# Side-chain changes in a nanobody against UPF0235 protein GQ469_05510

The target is UPF0235 protein GQ469_05510 from Methanosarcinales.

Target sequence: MSIKDAVRDGGDGVLIDIEVTPGTKTVKVPSGYNPWRKRIEVRLSREAQKGKANQQLIRELSGMLGIKENDVTLISGHTAHKKTVRIRGMNLEQVLNLMESMVDKL

Starting nanobody, numbered sequentially like the target: QVQLVESGGGLVQAGGSLRLSCAASGSIFNIITMGWYRQAPGKERELVAAILSSGKLLYADSVKGRFTISRDNAKNTVYLQMNSLKPEDTAVYYCNFVTRRYTGGSTTYENYWGKGTPVTVSS

Backbone model:
């Protein structure tokens, strides 16, 4: 199993499946990959309430991929730890390479 | 405040080579991405190549096998060796550094851009 099971072409962008741990002391993006859940793991320092962790996730991913925040959209899981984001402006191969590189860095 | 300065652009015949350089005007810490973008007239800027914080290199499909990105670890300098140039490579080339810092438990990201260096590939 590889992170490509968490990253796919969604037709209107590249989709990334993520599991968030909010409210941690430190921010780790990514913090790992769960091959059983097929999700990229992320630790965020913001609490989940009022979409704060969701905004931190968008910022972390956009900076990590070298793309603007407006090209990262949370499309599901707004109130859940299991989330899916859409990436615009990058092809699947580029996103996959970036996500693999960032996970390996853990 | 910190400026990136590109150099090495110019006019070259198809099949030729150019080497672009990009250096920061001062110290930049916490760089996680060093990349090259290009923009042709009437077209959107596109990612050509990048060096990720893990050391992984990315290339656009249109330049794979022809372009090589590299960096000088002793300086905040990134290079793009462009071989087998084609007229479709004609563009203004920009370098970009992305930094990542943790401040007060939150991550912030910054992009530094150069002013661009024109590349023209004639047939």
């Amino acid at each position: 199993m590889s992170i490509k099971d968490a990253v796919r072409d969604g037709g209107d962008g590249v989709l990334i499946d993520i599991e968030v741990t909010p409210g941690t002391k430190t921010v780790k993006v990514p913090s790992g990959y769960n091959p059983w859940r097929k999700r990229i793991e992320v630790r965020l320092s913001r609490e989940a309430q009022k979409g704060k962790a969701n905004q931190q996730l968008i910022r972390e991913l956009s900076g990590m991929l070298g793309i603007k925040e407006n090209d990262v959209t949370l499309i599901s899981g707004h109130t859940a730890h299991k989330k899916t984001v859409r990436i615009r402006g990058m092809n699947l191969e580029q996103v996959l390479n970036l996500m693999e590189s960032m996970v390996d860095k853990l | 405040q910190v400026q990136l300065v590109e150099s090495g652009g110019g006019l070259v015949q198809a099949g030729g080579s150019l080497r672009l350089s990009c250096a920061a005007s001062g110290s930049i810490f916490n760089i996680i991405t060093m990349g090259w973008y290009r923009q042709a007239p009437g077209k959107e800027r596109e990612l050509v190549a990048a060096i990720l914080s893990s050391g992984k290199l990315l290339y656009a499909d249109s330049v794979k096998g022809r372009f090589t990105i590299s960096r000088d670890n002793a300086k905040n300098t990134v290079y793009l060796q462009m071989n087998s140039l084609k007229p479709e490579d004609t563009a203004v080339y920009y370098c970009n550094f992305v930094t990542r810092r943790y401040t007060g438990g939150s991550t912030t990201y910054e992009n530094y851009w150069g002013k661009g260096t024109p590349v023209t590939v004639s047939s």

All structures and binding effects described here, however plausible, are predictions rather than measurements.

## Asn111 to Gln

The first variant changes Asn111 in CDR3 of the starting nanobody, which has no reliable docked position and so no assignable contacts. The change is predicted to be strongly beneficial, and this variant becomes the parent sequence. Gln111 hydrogen-bonds to the backbone of target Ser62 and Ile67 and rests against Gly63 and Gly66. Its extra methylene probably brings the amide within reach of this helix end.

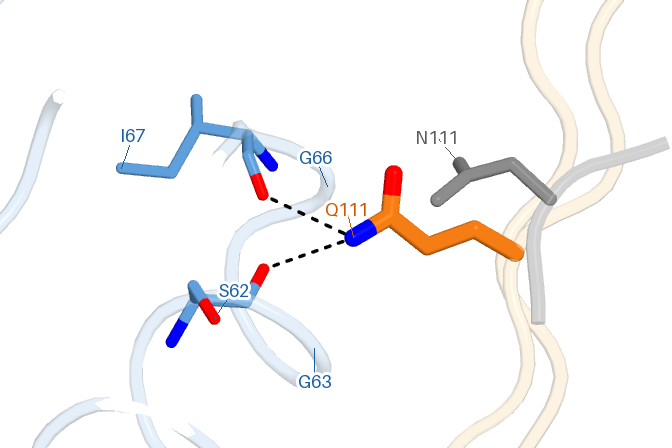
Asn111 to Gln beside target Ser62, Gly63, Gly66 and Ile67, with the old side chain gray, the new one orange and target residues blue. The close-ups each come from a single predicted structure, whose polar contacts are dashed; a bond that most other predictions lack is treated as absent in the text.

## Arg100 to Phe

Arg100 in CDR3 lies against target Lys105, although both are positively charged. Phe comes out far behind in the prediction. The ring still meets Lys105, but binder Gln111 loses contact with target Gly63. Any relief of repulsion seems outweighed by the cost of accommodating a bulky hydrophobic group.

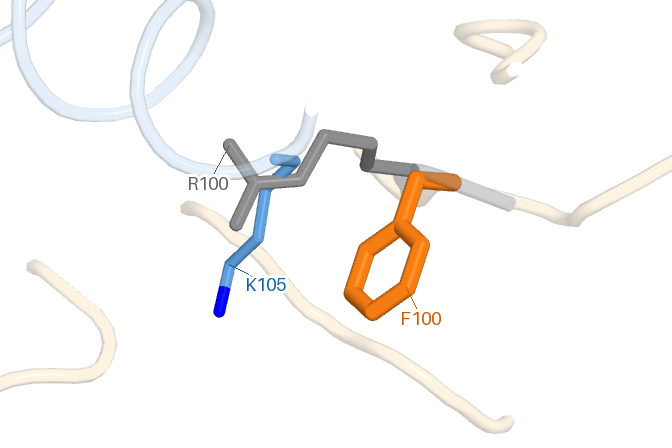
Arg100 to Phe near target Lys105, with the old binder overlaid on the new pose.

## Asn96 to Thr

Asn96 in CDR3 only grazes target Gly66, and replacing it with Thr is predicted to be strongly deleterious. Thr96 finds no stable partner, while binder Leu52 and Arg100 lose contacts with the target's C-terminal helix. These distant losses suggest that Asn96 helps position the binder.

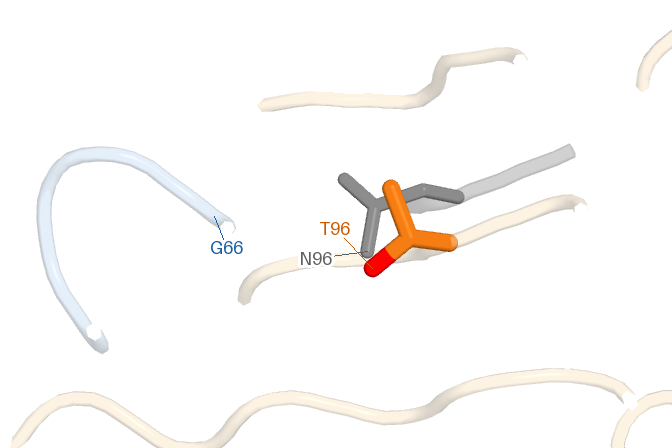
Asn96 to Thr near target Gly66.

## Leu58 to Trp

In CDR2, Leu58 sits against target Gln94 and Asn97. The Trp variant comes out far behind in the prediction and has no dependable binding mode. The indole may be too large for this spot on the helix.

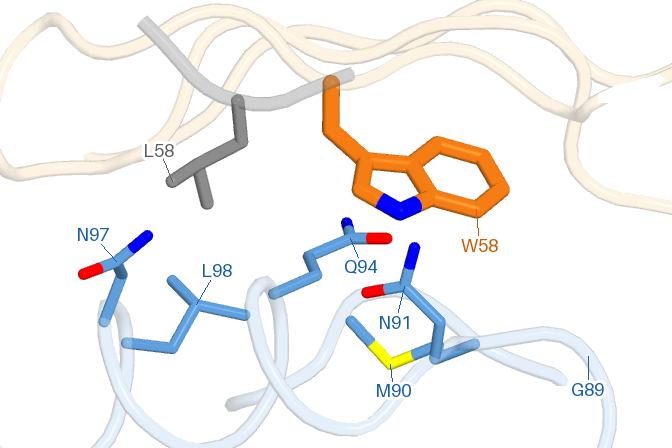
Leu58 to Trp among target Met90, Gln94, Asn97 and Leu98.

## Arg100 to Ser

Here Ser replaces binder Arg100, the neighbor of target Lys105. The change is predicted to be neutral, and the parent sequence is kept. Ser100 makes no lasting target contact, which suggests that the arginine contributes little on balance and that a small polar residue is tolerated.

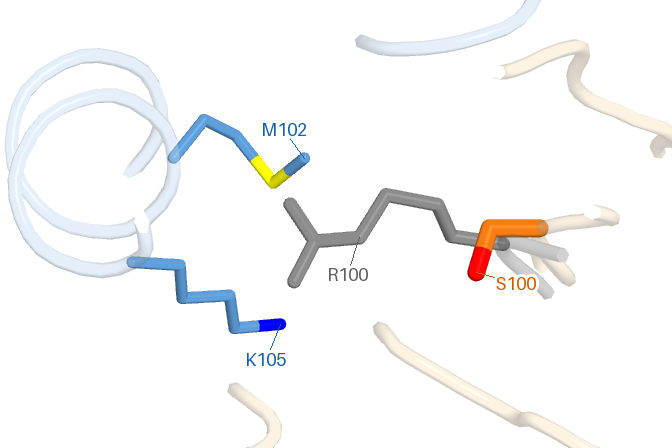
Arg100 to Ser near target Met102 and Lys105.

## Tyr109 to Ile

Tyr109 in CDR3 hydrogen-bonds to the backbone of target Val29 and covers Gly63 and Met64. Ile is predicted to be strongly deleterious, leaving no well-defined complex. A branched aliphatic side chain offers neither a flat ring nor a polar group, and either loss could matter.

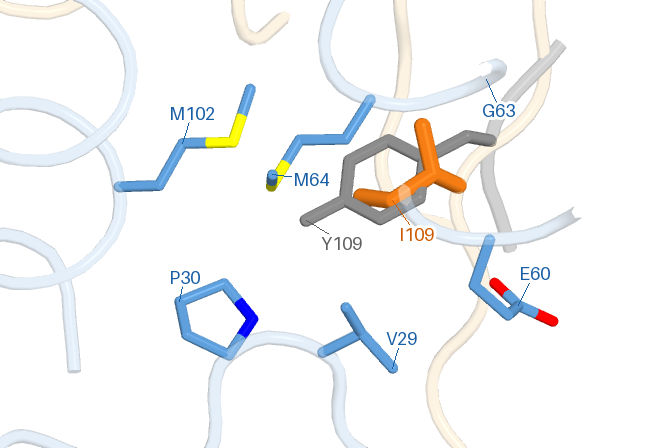
Tyr109 to Ile near target Val29, Gly63 and Met64.

## Ile32 to Arg and Thr107 to Leu

Ile32 in CDR1 touches target Met102, while Thr107 in CDR3 hydrogen-bonds to the main chain of target Val27 and Val29. Together the changes are predicted to be neutral, and neither is carried forward.

Arg32 keeps the Met102 contact and bonds to the backbone of target Ser101. Leu107 pairs backbone to backbone with both valines and leans on target Lys28. Binder Leu47, Ser53 and Leu58 lose interactions, however, so gains and losses may cancel.

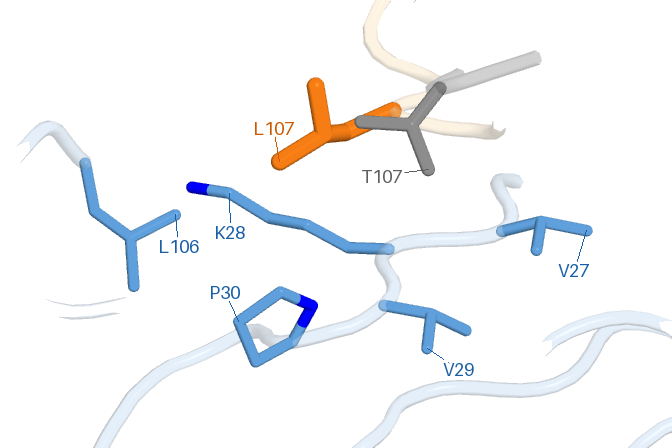
Thr107 to Leu along target Val27, Lys28 and Val29.

## Leu52 to Pro and Ser106 to Tyr

Leu52 in CDR2 contacts target Asn97 and Leu98. Ser106 in CDR3 rests on target Val27 and hydrogen-bonds to its backbone. The double variant comes out far behind in the prediction, with no convincing docked arrangement. Pro could distort CDR2 and Tyr could crowd the target strand, but their effects cannot be separated.

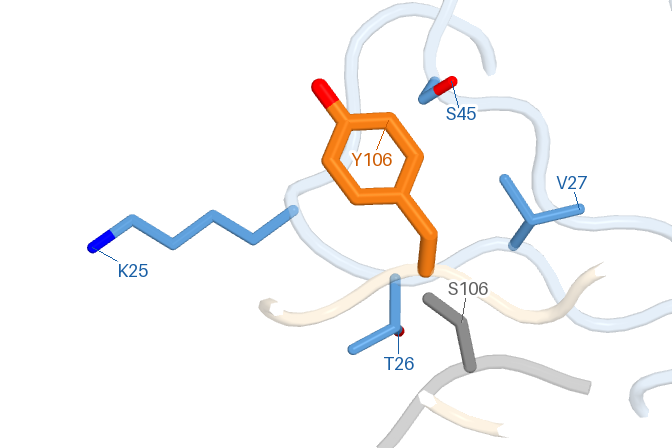
Ser106 to Tyr near target Lys25, Thr26 and Val27.

## Arg100 to Trp

This variant puts Trp in place of binder Arg100, alongside target Lys105. It is predicted to be strongly deleterious, and the nanobody no longer settles into a reliable position. As with Phe, a large aromatic group appears to fit poorly.

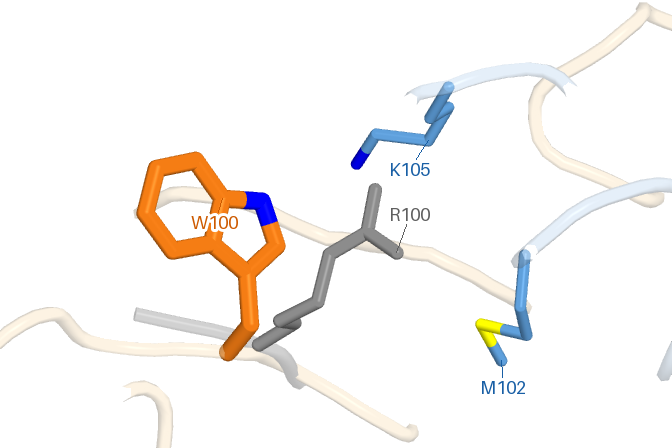
Arg100 to Trp near target Met102 and Lys105.

## Leu52 to Ile and Tyr109 to His

Binder Leu52 meets target Asn97 and Leu98, and binder Tyr109 spans target Val29, Gly63 and Met64. The pair of changes comes out ahead in the prediction, and both enter the parent sequence.

Ile52 keeps both helix contacts, whereas His109 retains only Met64. Binder Arg100 also withdraws from target Lys105, possibly easing repulsion. The contacts do not clearly explain the gain, and neither change can be credited alone.

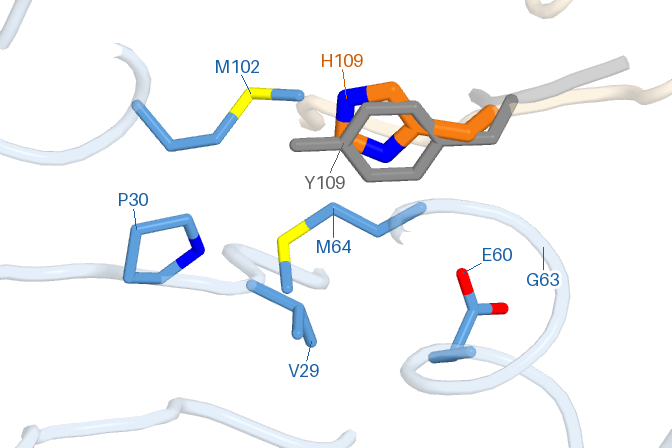
Tyr109 to His near target Val29, Gly63 and Met64.

## Ser53 to Asn

Ser53 in CDR2 now just brushes target Ser101 and Lys105. Asn is predicted to be beneficial and is carried forward. It packs against Lys105, so a longer, uncharged polar side chain probably closes a small gap without repelling the lysine.

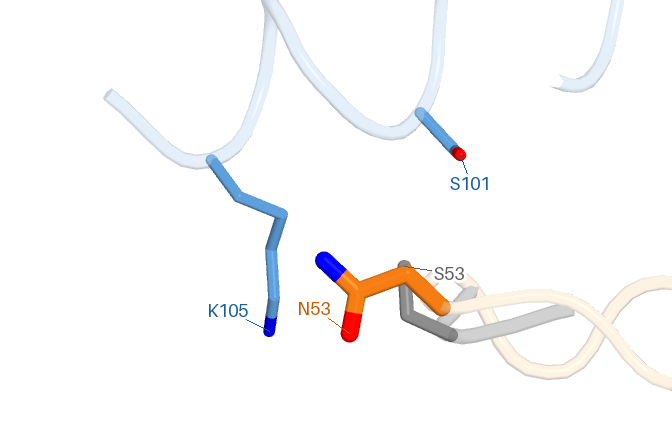
Ser53 to Asn near target Ser101 and Lys105.

## Val98 to Leu

Val98 in CDR3 lightly touches the target from Gly63 to Gly66. With Leu here, the variant comes out far behind in the prediction. Leu98 packs against target Met64, but framework Tyr37 loses target Ile67, and framework Glu44 loses its salt bridge to target Arg88. The longer side chain may wedge the surfaces apart.

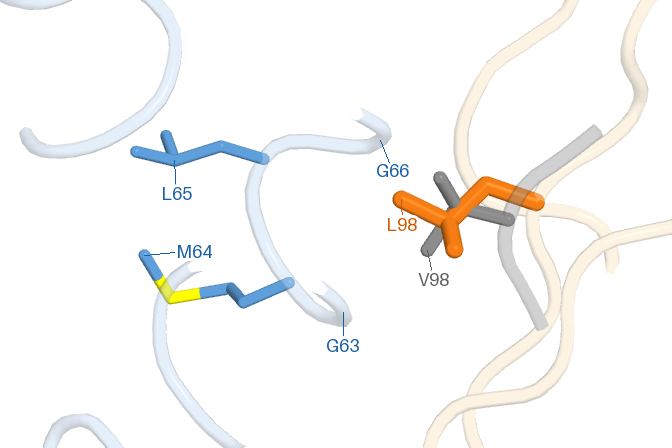
Val98 to Leu beside target Gly63, Met64, Leu65 and Gly66.

## Arg100 to Leu

In the present parent sequence, Arg100 makes only glancing contact with target Pro30, Met102 and Lys105. Leu is predicted to be deleterious, though less severely than the aromatic changes were. It gains no persistent contact, consistent with a site that tolerates polar residues better than hydrophobic ones.

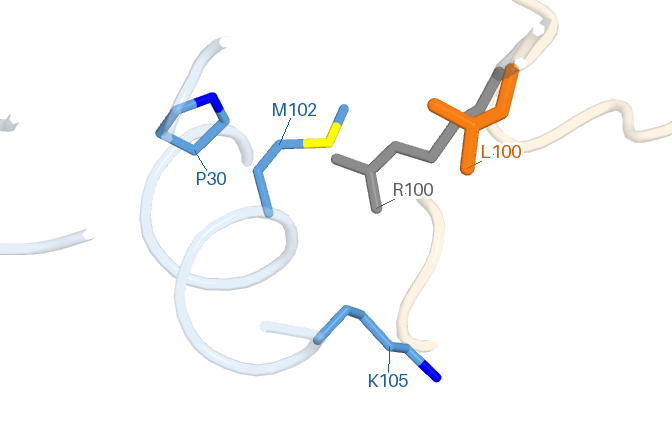
Arg100 to Leu near target Pro30, Met102 and Lys105.

## Tyr59 to Trp and Ser106 to Asn

Tyr59 in CDR2 skims target Gln94, and binder Ser106 both touches and hydrogen-bonds to target Val27. The combination is predicted to be strongly deleterious. The Trp59 backbone bonds to Gln94, while Asn106 keeps the hydrogen bond to Val27 but not the packing. That lost fit may contribute, although either change could be responsible.

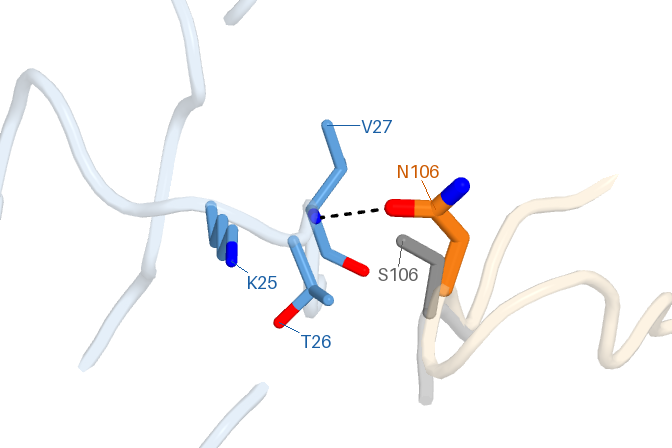
Ser106 to Asn near target Lys25, Thr26 and Val27.

## Ile52 to Leu and His109 to Tyr

Binder Ile52 lies against target Asn97, Leu98 and Ser101, and binder His109 against target Met64. Restoring both original residues comes out far behind in the prediction.

Tyr109 recovers its contacts with Val29 and Gly63, but Leu52 misses Ser101, and binder Asn96, Thr108 and Trp113 all lose packing. The Ile and His pair seems to seat the whole interface better, even with one hydrogen bond forgone.

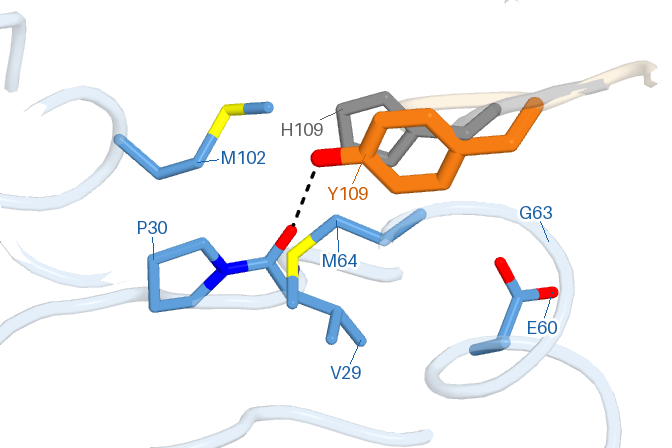
His109 to Tyr near target Val29, Gly63 and Met64.

## Ser106 to Lys

Binder Ser106, which rests on target Val27 and bonds to its backbone, now changes alone. Lys is predicted to be strongly deleterious. It still touches Val27, but the hydrogen bond disappears, as does packing by binder Tyr37, Leu47 and Asn96. A long chain probably cannot reproduce the short, close attachment of serine.

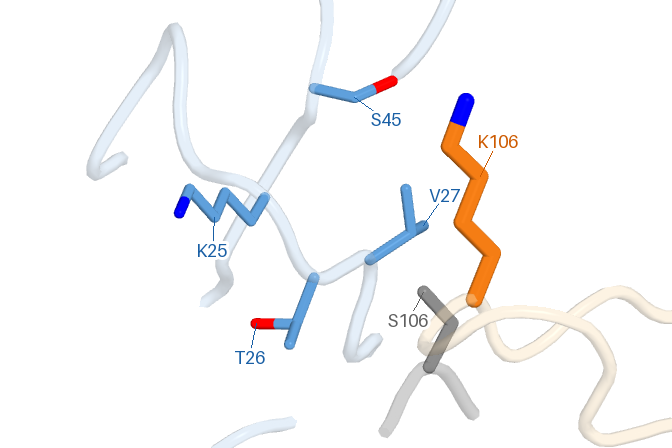
Ser106 to Lys near target Lys25, Thr26 and Val27.

## Ser106 to Val

Val is the next replacement for binder Ser106 at target Val27. This variant comes out far behind in the prediction and lacks a credible binding mode. Val is compact but branched and has no hydroxyl, so the site likely needs both small size and hydrogen bonding.

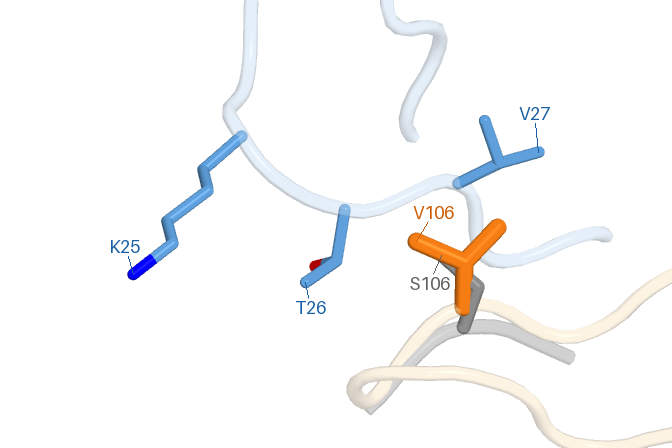
Ser106 to Val near target Thr26 and Val27, with the variant overlaid on the earlier design's pose.

## Thr107 to Leu

Binder Thr107 pairs through its backbone with target Val27 and Val29. Made alone in the current parent sequence, the change to Leu is predicted to be beneficial and is retained.

Leu107 preserves the pairing and adds packing against target Lys28, presumably along its aliphatic stem. Binder Arg100 also gains a hydrogen bond to the backbone of target Met102. The earlier neutral result may reflect either the accompanying Arg32 or the different background.

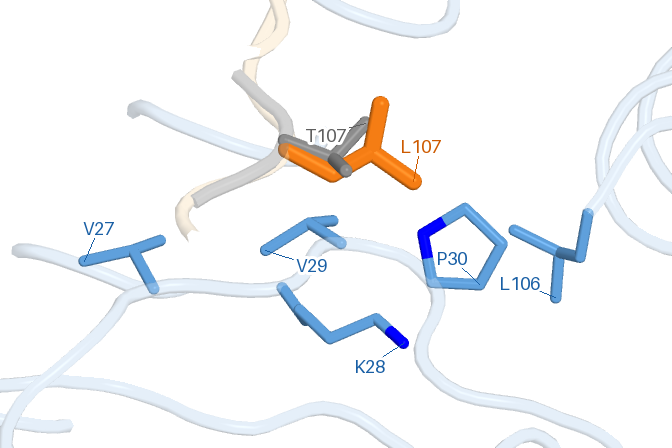
Thr107 to Leu along target Val27, Lys28 and Val29.

## Gln111 to Ile

Binder Gln111 bonds to the backbone of target Ser62 and Ile67 while lying on Gly63 and Gly66. Ile is predicted to be strongly deleterious, and the parent sequence stands. Ile111 scarcely reaches Gly63, and framework Trp113 loses target Lys68. Taken with the starting Asn, this suggests that both length and an amide are needed.

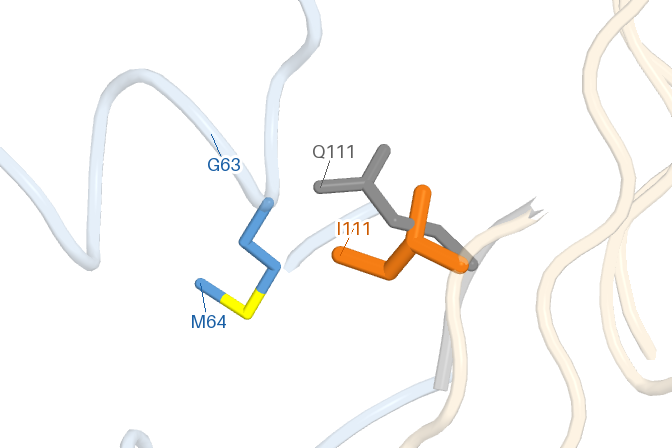
Gln111 to Ile near target Gly63 and Met64, with the old binder overlaid on the new pose.

## What the target asks of a binder

The best design carries Ile52, Asn53, Leu107, His109 and Gln111. It comes out far ahead of the starting nanobody in the prediction and has a confidently modelled interface.

Final sequence: QVQLVESGGGLVQAGGSLRLSCAASGSIFNIITMGWYRQAPGKERELVAAIINSGKLLYADSVKGRFTISRDNAKNTVYLQMNSLKPEDTAVYYCNFVTRRYTGGSLTHEQYWGKGTPVTVSS

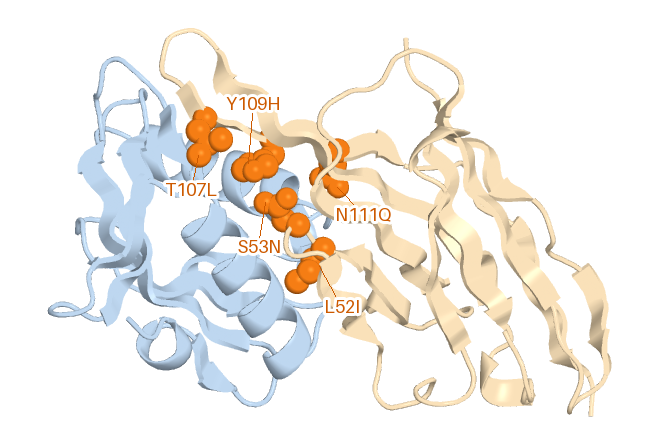
The final complex, with the target pale blue, the binder pale orange and side chains that differ from the start as orange spheres.

The predictions favor a CDR3 that engages exposed target backbone. Binder Gln111 supplies a long amide for target Ser62 and Ile67. Along the target strand from Val27 to Val29, position 106 favors the small hydroxyl side chain of Ser, while Leu107 adds hydrophobic packing to backbone pairing. Binder Asn96 and Val98 fit closely at target Gly66 and Met64, where even modest changes are predicted to be costly.

On the target's C-terminal helix, the predictions favor medium aliphatic residues at binder positions 52 and 58 and a neutral amide at 53. Ile52 is supported only as a pair with His109, which rests on target Met64. The framework adds packing through Tyr37, Leu47 and Trp113, and salt bridges from Glu44 and Lys64 to target Arg88 and Glu93, respectively.

The predictions disfavor large hydrophobic residues at binder position 100, extra bulk at 58 or 98, Lys or Val at 106, and Ile at 109 or 111. A new local contact appears to help only when the rest of the interface stays seated.